Side-chain requirements of an antibody Fv directed against a cyanobacterial lysine methyltransferase

The target was a lysine methyltransferase from Cyanophyceae, or possibly one domain of it: MLIVGNTNLKGRGVFAQKRFLKGEIIERVPVVVIPAEQVEFLDKTLLGNYYYDWEDKAAAIALGLSSLINHSYHPNSYYVKKFADRELDLIAYRDIEAAEEITANYNGSPDDKSPIWFEVVDEIFSIN

The starting Fv comprised heavy (HC) and light (LC) variable domains: VH: EVQLVQSGAEVKKPGESLKISCKGSGYTYRFPEDGWVRQMPGKGLEWMGMIDMFFGDIYYSEKFKVQVTISADKSISTAYLQWSSLKASDTAMYYCARANKHALIIFMYWGQGTLVTVSS VL: DIVMTQTPLSLSVTPGQPASISCRSSQSVVDSTGDTGLHWYLQKPGQSPQLLIYEASNRFSGVPDRFSGSGSGTDFTLKISRVEAEDVGVYYCMQALEAPLTFGQGTKVEIK

Folding the sequences together gives this model.
């Protein structure tokens, strides 16, 4: 259904192996929740590039290919965080053809044009 | 706040080696790529290459690939640009700039520049 | 290599008047996901470049709203609705679709 592949300048990406229709759940995955007091250590590792913001300033690592999705300001997917279930759904925002790269807006909303760059002084930004 | 601080101006002779640096602060390891940009006196900007700070992947402009070595020390958030044998034509301002690997390359933060003067 | 061509190369503007800078690429700078690898930078006299506009039309944090970018594919425009004294400098477009990353020649903006 999904495959990891190379992109031009964004490193690896996640690609559709089949067509997904708008609104279809592309992937539903469990997450590992990292308590807020441990997030600063996460930021010192490679995993600092792959976690989602969670509730109460915690972080979550998605246990699936959703952690490897690249950013786009014209995404074909979006995330739904299921805090109580400790799950994350990746959902098609439009029809996605086989072999297309699956992308999401790291700001958490498909049409949010805000920069995705991170400032570290008082807050750590992640995939919203 | 994110800051990129480059090493100071250099005056060198042809044939000498040189390594200049660019140190970042005020950010997490979420900013994986540093680029180097040359500006010759009175000229425009030229991209020289870039490096992923964490994995060490290096991309060179073909024009500069043989002339310089790009490297990094991720433990101190520092990227380097190095010549083994300088030429007078290397006289220029050299900027480092930092981008996020997970987006199209957008140089959001720039160092103050390092002026390199190569003359006999 | 993708060649970036800016016009005009020099622009002298009466304060308070608009300015417009064109940037054209030798091929499309839109990637397969629909993102536009076209960014605008300003280098003020004696300073490092600074980001103004990313992905053709998005203003970077702290950039005044008198700056706007537009365009698609191969043709892009940066506009300043009312030029101020601090807007003096050289404006560069850059493509970020593929290596080597390439800049336009620069457009020098000055006050007359």
């Amino acid at each position: 259904m999904l495959i990891v592949g190379n992109t031009n300048l964004k490193g690896r990406g996640v690609f559709a192996q089949k067509r997904f229709l708008k609104g279809e759940i592309i992937e539903r995955v469990p997450v590992v929740v990292i308590p807020a007091e441990q997030v600063e250590f996460l930021d010192k590792t490679l995993l600092g590039n792959y976690y989602y913001d969670w509730e109460d300033k915690a972080a979550a690592i998605a246990l699936g290919l959703s952690s490897l999705i690249n950013h786009s300001y014209h995404p074909n997917s979006y995330y739904v965080k299921k805090f109580a279930d400790r799950e994350l759904d990746l959902i098609a925002y439009r029809d996605i053809e086989a072999a297309e790269e699956i992308t999401a807006n790291y700001n958490g909303s498909p049409d949010d044009k805000s920069p995705i760059w991170f400032e570290v002084v008082d807050e750590i930004f992640s995939i919203n | 706040e994110v800051q990129l601080v480059q090493s100071g101006a250099e005056v060198k002779k042809p044939g000498e080696s040189l390594k200049i640096s660019c140190k970042g602060s005020g950010y997490t390891y979420r900013f994986p790529e540093d680029g180097w940009v040359r500006q010759m006196p009175g000229k425009g900007l030229e991209w020289m290459g870039m490096i992923d700070m964490f994995f060490g992947d290096i991309y060179y402009s073909e024009k500069f690939k043989v002339q310089v070595t790009i490297s990094a020390d991720k433990s101190i958030s520092t990227a380097y640009l190095q010549w083994s044998s300088l030429k007078a034509s290397d006289t220029a301002m050299y900027y480092c700039a930092r981008a996020n690997k997970h987006a199209l390359i957008i140089f959001m933060y720039w160092g103050q520049g390092t002026l390199v003067t190569v003359s006999s | 290599d993708i060649v970036m061509t800016q016009t005009p190369l020099s622009l002298s503007v009466t304060p308070g008047q608009p300015a417009s800078i064109s940037c054209r690429s030798s091929q499309s700078v839109v990637d397969s996901t629909g993102d536009t690898g076209l960014h605008w930078y300003l280098q003020k006299p004696g300073q490092s470049p600074q980001l103004l506009i990313y992905e053709a039309s998005n203003r970077f944090s702290g950039v005044p709203d008198r700056f706007s970018g537009s365009g698609s594919g191969t043709d892009f425009t940066l506009k300043i609705s009312r030029v101020e004294a601090e807007d003096v400098g050289v404006y560069y477009c850059m493509q970020a679709l593929e290596a080597p990353l390439t800049f336009g020649q620069g457009t020098k903006v000055e006050i007359k």

The site included a loop around K10, the partly helical stretch D43 to Y51, and loop segments N70 to H74 and K113 to E119. Binder residues are marked HC or LC, unmarked residues belong to the target, and numbering is sequential along each chain. All structures, and the binding outcomes drawn from them, were computed rather than measured. Each step modified the parent sequence, the best design up to that point.

Step 1 introduced HC Y27V/R30K and LC Y54W. HC Y27 had grazed V120, HC R30 had hydrogen-bonded to the G48 and F125 backbones, and LC Y54 had contacted Y73, K113 and P115. Predicted binding was on par with that of the parent sequence, which was retained. The lysine preserved both backbone bonds and added a salt bridge to D43, while the tryptophan still lay against Y73 and P115, suggesting that similar chemistry sufficed at both positions.

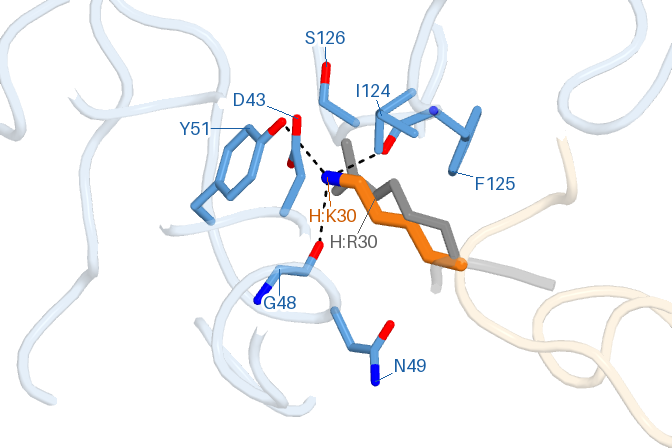
HC R30K near D43, G48 and F125, with the old side chain gray, the new one orange and target residues blue. Each close-up shows one of several predicted models, with close polar atoms joined by dashes; the description keeps to bonds found in a majority of the models.

Step 2 made the single edit HC Y29R, where the tyrosine had only brushed D43. The edit was predicted to favor complex formation and was carried forward. The arginine packed against Y51, and HC A103 gained contact with H71. A long, flexible side chain probably reached this surface more readily than the ring had.

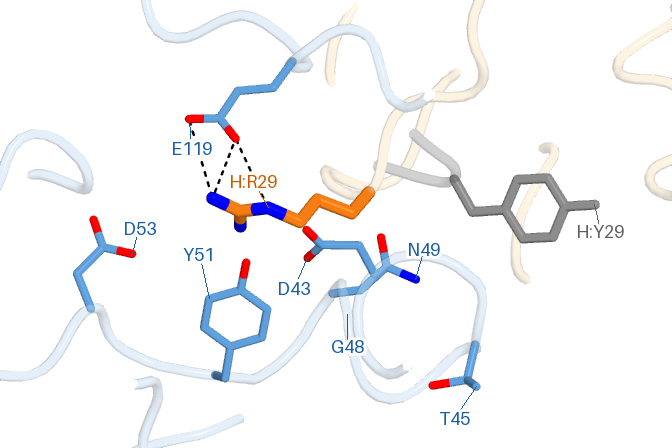
HC Y29R with D43, Y51 and D53.

Step 3 combined HC A99V with LC G34N/D35L. HC A99 had lacked a stable contact, whereas the LC G34 backbone had bonded to H74, and LC D35 to S72, H74 and the Y73 and H74 backbones. Modelled binding appeared greatly diminished, and the edits were discarded. The variant could not be placed reliably on the target, plausibly because leucine could not supply the aspartate's hydrogen bonds.

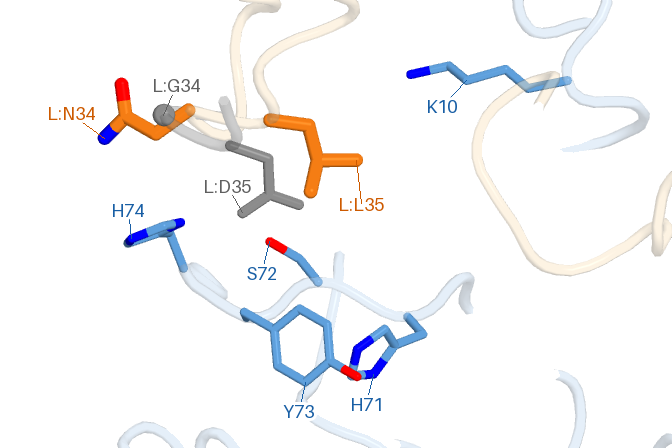
LC G34N/D35L beside S72, Y73 and H74.

Step 4 altered the same hydrogen-bonding aspartate alone, through LC D35I. Predicted affinity was severely compromised, and the parent sequence stood. Again no reliable binding mode emerged. A hydrophobic replacement here was thus enough to disrupt the modelled complex, probably by leaving the polar groups of S72 to H74 without a partner.

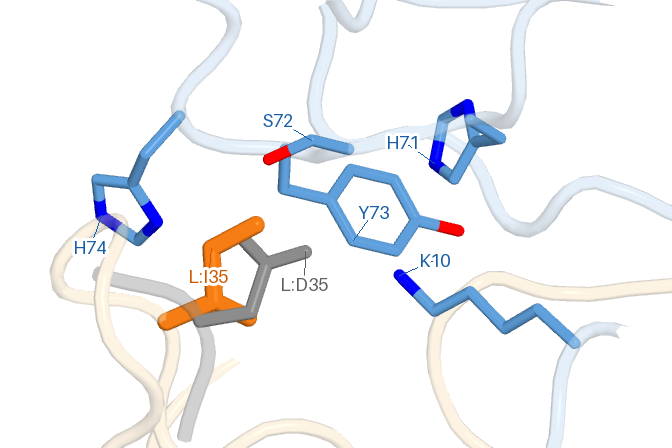
LC D35I, laid onto the earlier design's pose, beside S72, Y73 and H74.

Step 5 introduced HC L104Y and LC T33Q/A99Y. The old contacts were marginal: HC L104 with K10, LC T33 with S72, H74 and T103, and LC A99 with L9. The variant reduced computed binding and was dropped. The tyrosines packed against K10 and L9 and the glutamine bonded to E101 and T103, but the backbone bond between HC H102 and H71 disappeared, as did packing on L46 and I116. The added bulk may have displaced neighboring loops.

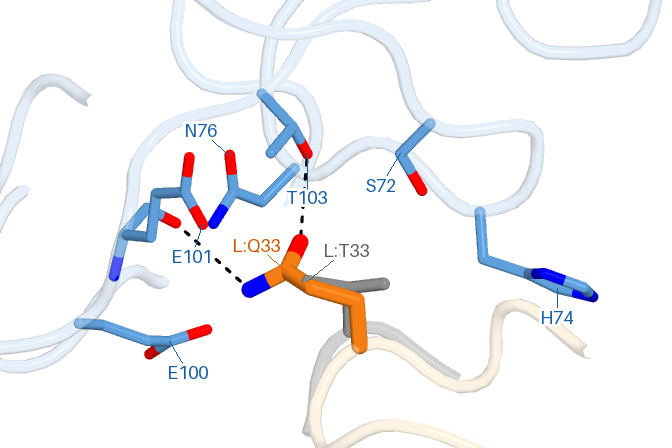
LC T33Q near S72, E101 and T103.

Step 6 made HC F31M/F55E/H102K. HC F31 had contacted N49, HC F55 had skimmed Y50, and HC H102 had bonded to N70 and H71 while resting on Y106. The combination helped predicted binding and became the parent sequence. The methionine added packing on Y50, and the glutamate hydrogen-bonded to Y50 and lay against L46. The lysine kept the histidine's partners and reached the K10 and R12 backbones, whose carbonyls would suit an ammonium group. Better polar pairing was a likely cause, although no edit was isolated.

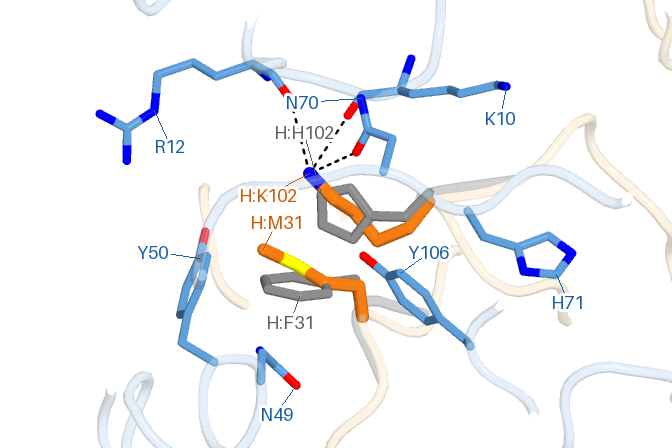
HC F31M/H102K with K10, R12, N49, Y50 and N70.

Step 7 combined HC K102G/M108Q with LC G37F. HC K102 had made the bonds just described, HC M108 had rested on I116, and LC G37 had no consistent partner. Predicted binding was weaker than that of the parent sequence, which was kept. Glycine and glutamine made only glancing contacts, the phenylalanine found no partner, and the salt bridge from LC D31 to K10 was lost. Removing the lysine's hydrogen bonds probably contributed.

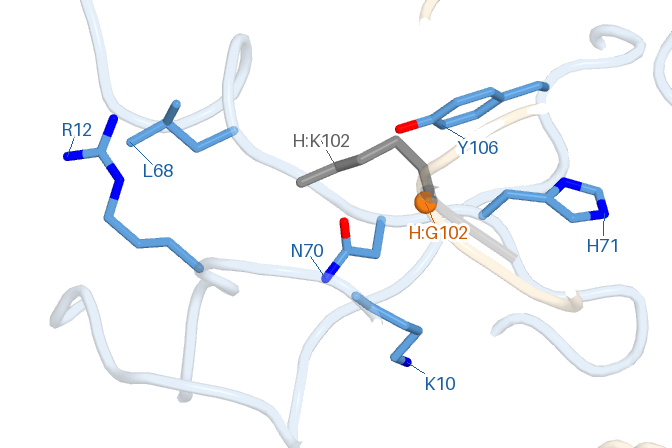
HC K102G among K10, R12, N70 and Y106.

Step 8 introduced HC T28M/A99V and LC L101M, at residues lightly touching E119, F118 and L9, respectively. These edits were predicted to disfavor complex formation and were set aside. The methionines packed against F118 and L9, but HC K102 lost its R12 bond and HC L104 its K10 contact. The new hydrophobic packing apparently did not compensate.

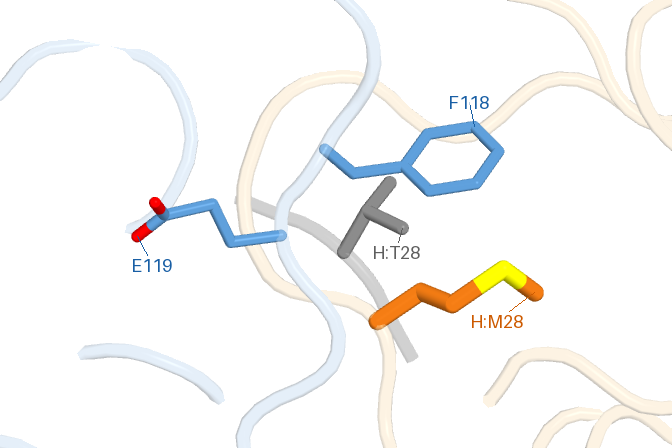
HC T28M beside F118 and E119.

Step 9 tested LC D35E alone, lengthening the carboxylate side chain that had engaged S72 to H74. Modelled binding appeared diminished, so aspartate remained. The glutamate formed a salt bridge with K10 and kept the Y73 backbone bond, but no longer hydrogen-bonded to S72 or H74. LC T33 and LC G34 also lost their bonds there. The loop therefore seemed to select for reach as well as charge.

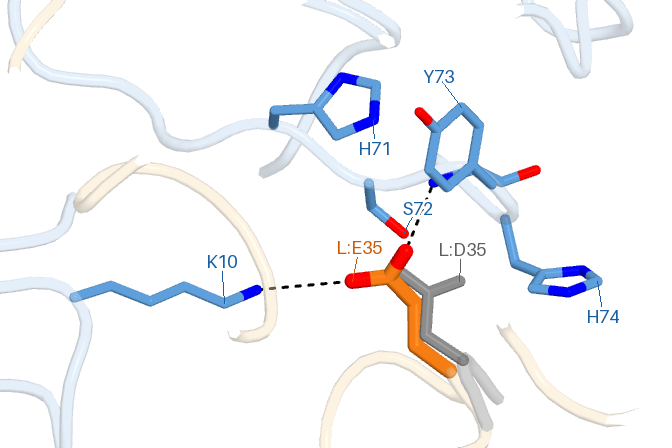
LC D35E with K10, S72, Y73 and H74.

Step 10 made HC Y27F/Y109W and LC F60I. HC Y27 had lain loosely near V120, HC Y109 against F118, and LC F60 against P115. Predicted affinity was conserved, and the parent sequence was unchanged. The tryptophan maintained the F118 contact, suggesting that another aromatic ring could serve, while the other two positions drew away from the target.

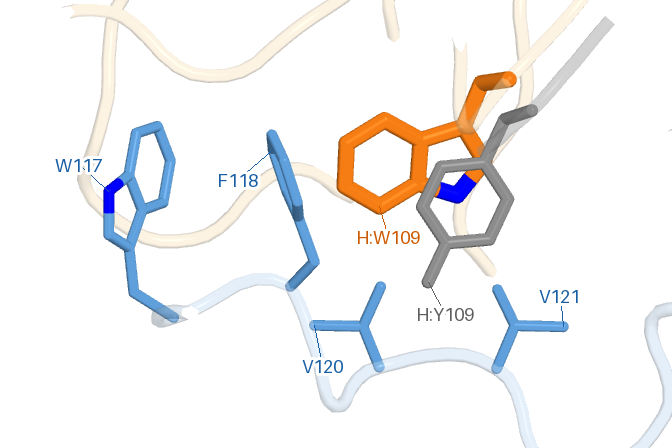
HC Y109W near W117 and F118.

Step 11 combined HC P32L/E55V with LC A99V. HC P32 had rested on F118, HC E55 had engaged L46 and Y50, and LC A99 had grazed L9. The variant reduced computed binding and was not kept. The leucine still met F118 and LC V99 packed against L9, but HC V55 had no stable contact, and HC K102 lost its K10 and R12 bonds. These polar losses probably outweighed the added packing.

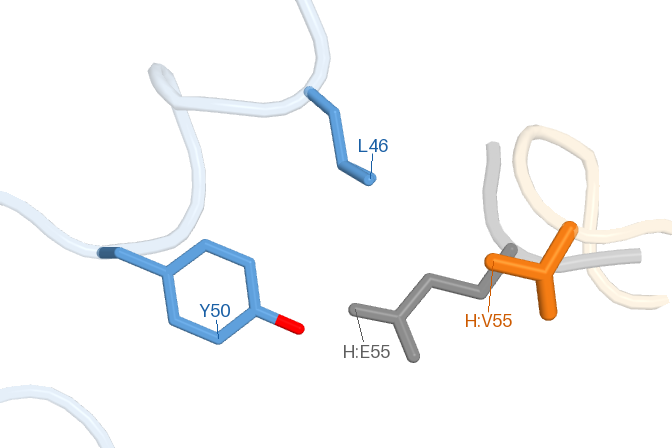
HC E55V beside L46 and Y50.

Step 12 introduced HC T28K/N100P/Y109F, where the old residues had respectively brushed E119 and packed against I116 and F118. Together the edits helped predicted binding and were adopted. The lysine lay against E119, the proline contacted both I116 and W117, and the phenylalanine retained F118. HC K102 exchanged its K10 bond for packing on Y50 and N70. Charge complementarity and a stiffer CDR-H3 were plausible but inseparable contributions.

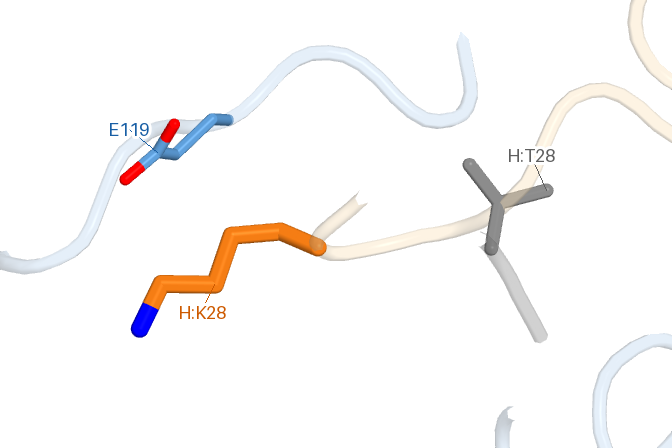
HC T28K beside E119, with the old binder laid onto the new pose.

Step 13 made HC R30E/F54N and LC D35G. HC R30 had bonded to the D43 and T45 backbones, HC F54 had covered K44 to L46, and LC D35 had held S72 to H74. Predicted binding was weaker than that of the parent sequence, and the variant was rejected. Glutamate and glycine lost their predecessors' hydrogen bonds, and the asparagine retained only L46. Losing the aspartate could alone have explained the decline, though an acid near D43 may have added repulsion.

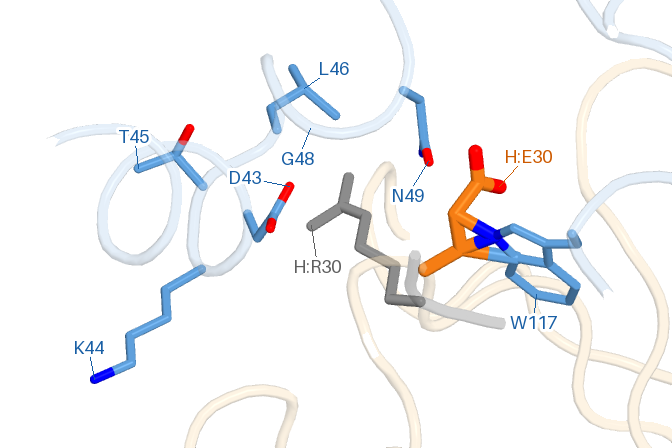
HC R30E near D43, T45, N49 and W117.

Step 14 combined HC P32M/L104V with LC E98Y. HC L104 had packed against K10, while HC P32 had skimmed N49, and LC E98 both N8 and L9. The edits were predicted to disfavor complex formation and were discarded. None of the new side chains made more than slight contact. The shorter valine loosened the packing on K10, but the contacts offered no clear explanation otherwise.

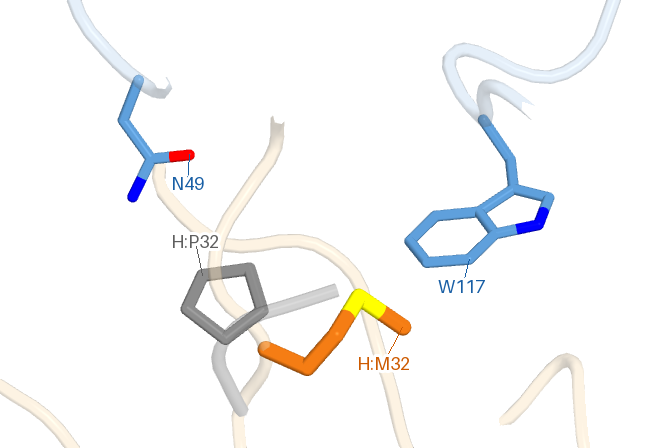
HC P32M with N49 and W117.

Step 15 introduced HC R29N/Y59W and LC Y54G. HC R29 had engaged Y51 and W117, HC Y59 had rested on L9, and LC Y54 had contacted Y73, K113 and P115. Modelled binding appeared diminished, and the parent sequence was retained. The tryptophan kept L9, the asparagine bonded instead to K44 and N49, and the glycine merely grazed F118. Lost packing against the target's aromatic residues was a likely cause.

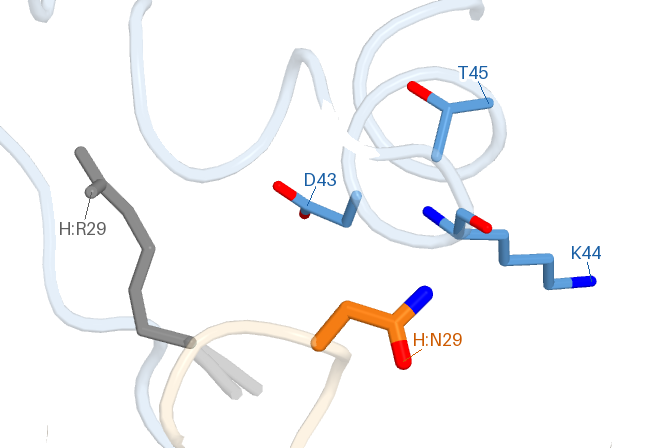
HC R29N near D43, K44 and T45, with the old binder laid onto the new pose.

The best design came from step 12, carried HC T28K/Y29R/F31M/F55E/N100P/H102K/Y109F with an unchanged LC, and was predicted to bind far better than the starting Fv: VH: EVQLVQSGAEVKKPGESLKISCKGSGYKRRMPEDGWVRQMPGKGLEWMGMIDMFEGDIYYSEKFKVQVTISADKSISTAYLQWSSLKASDTAMYYCARAPKKALIIFMFWGQGTLVTVSS VL: DIVMTQTPLSLSVTPGQPASISCRSSQSVVDSTGDTGLHWYLQKPGQSPQLLIYEASNRFSGVPDRFSGSGSGTDFTLKISRVEAEDVGVYYCMQALEAPLTFGQGTKVEIK

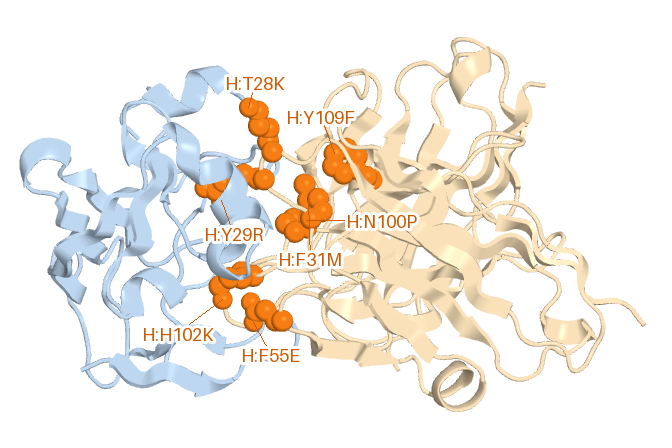
The final complex, with the target pale blue, the binder pale orange and side chains differing from the start as orange spheres.

Overall, the predictions most clearly favored LC D35, a short carboxylate facing S72 to H74, and HC R29, a long basic side chain against Y51, since single edits supported both. Combined edits pointed to a long hydrogen-bond donor at HC K102 for R12 and N70, an acceptor at HC E55 for Y50, and basic residues at HC K28 and HC R30. They were also consistent with nonpolar packing by HC M31 and HC P100 around W117, and with aromatic rings at HC F109 and LC Y54. The predictions disfavored making LC D35 hydrophobic or longer and, less certainly, stripping the polar groups from HC E55 or HC K102 or replacing HC P32 or HC L104. Extra bulk near L9 accompanied no predicted gain, and the favored designs preserved the polar network while adding packing around it.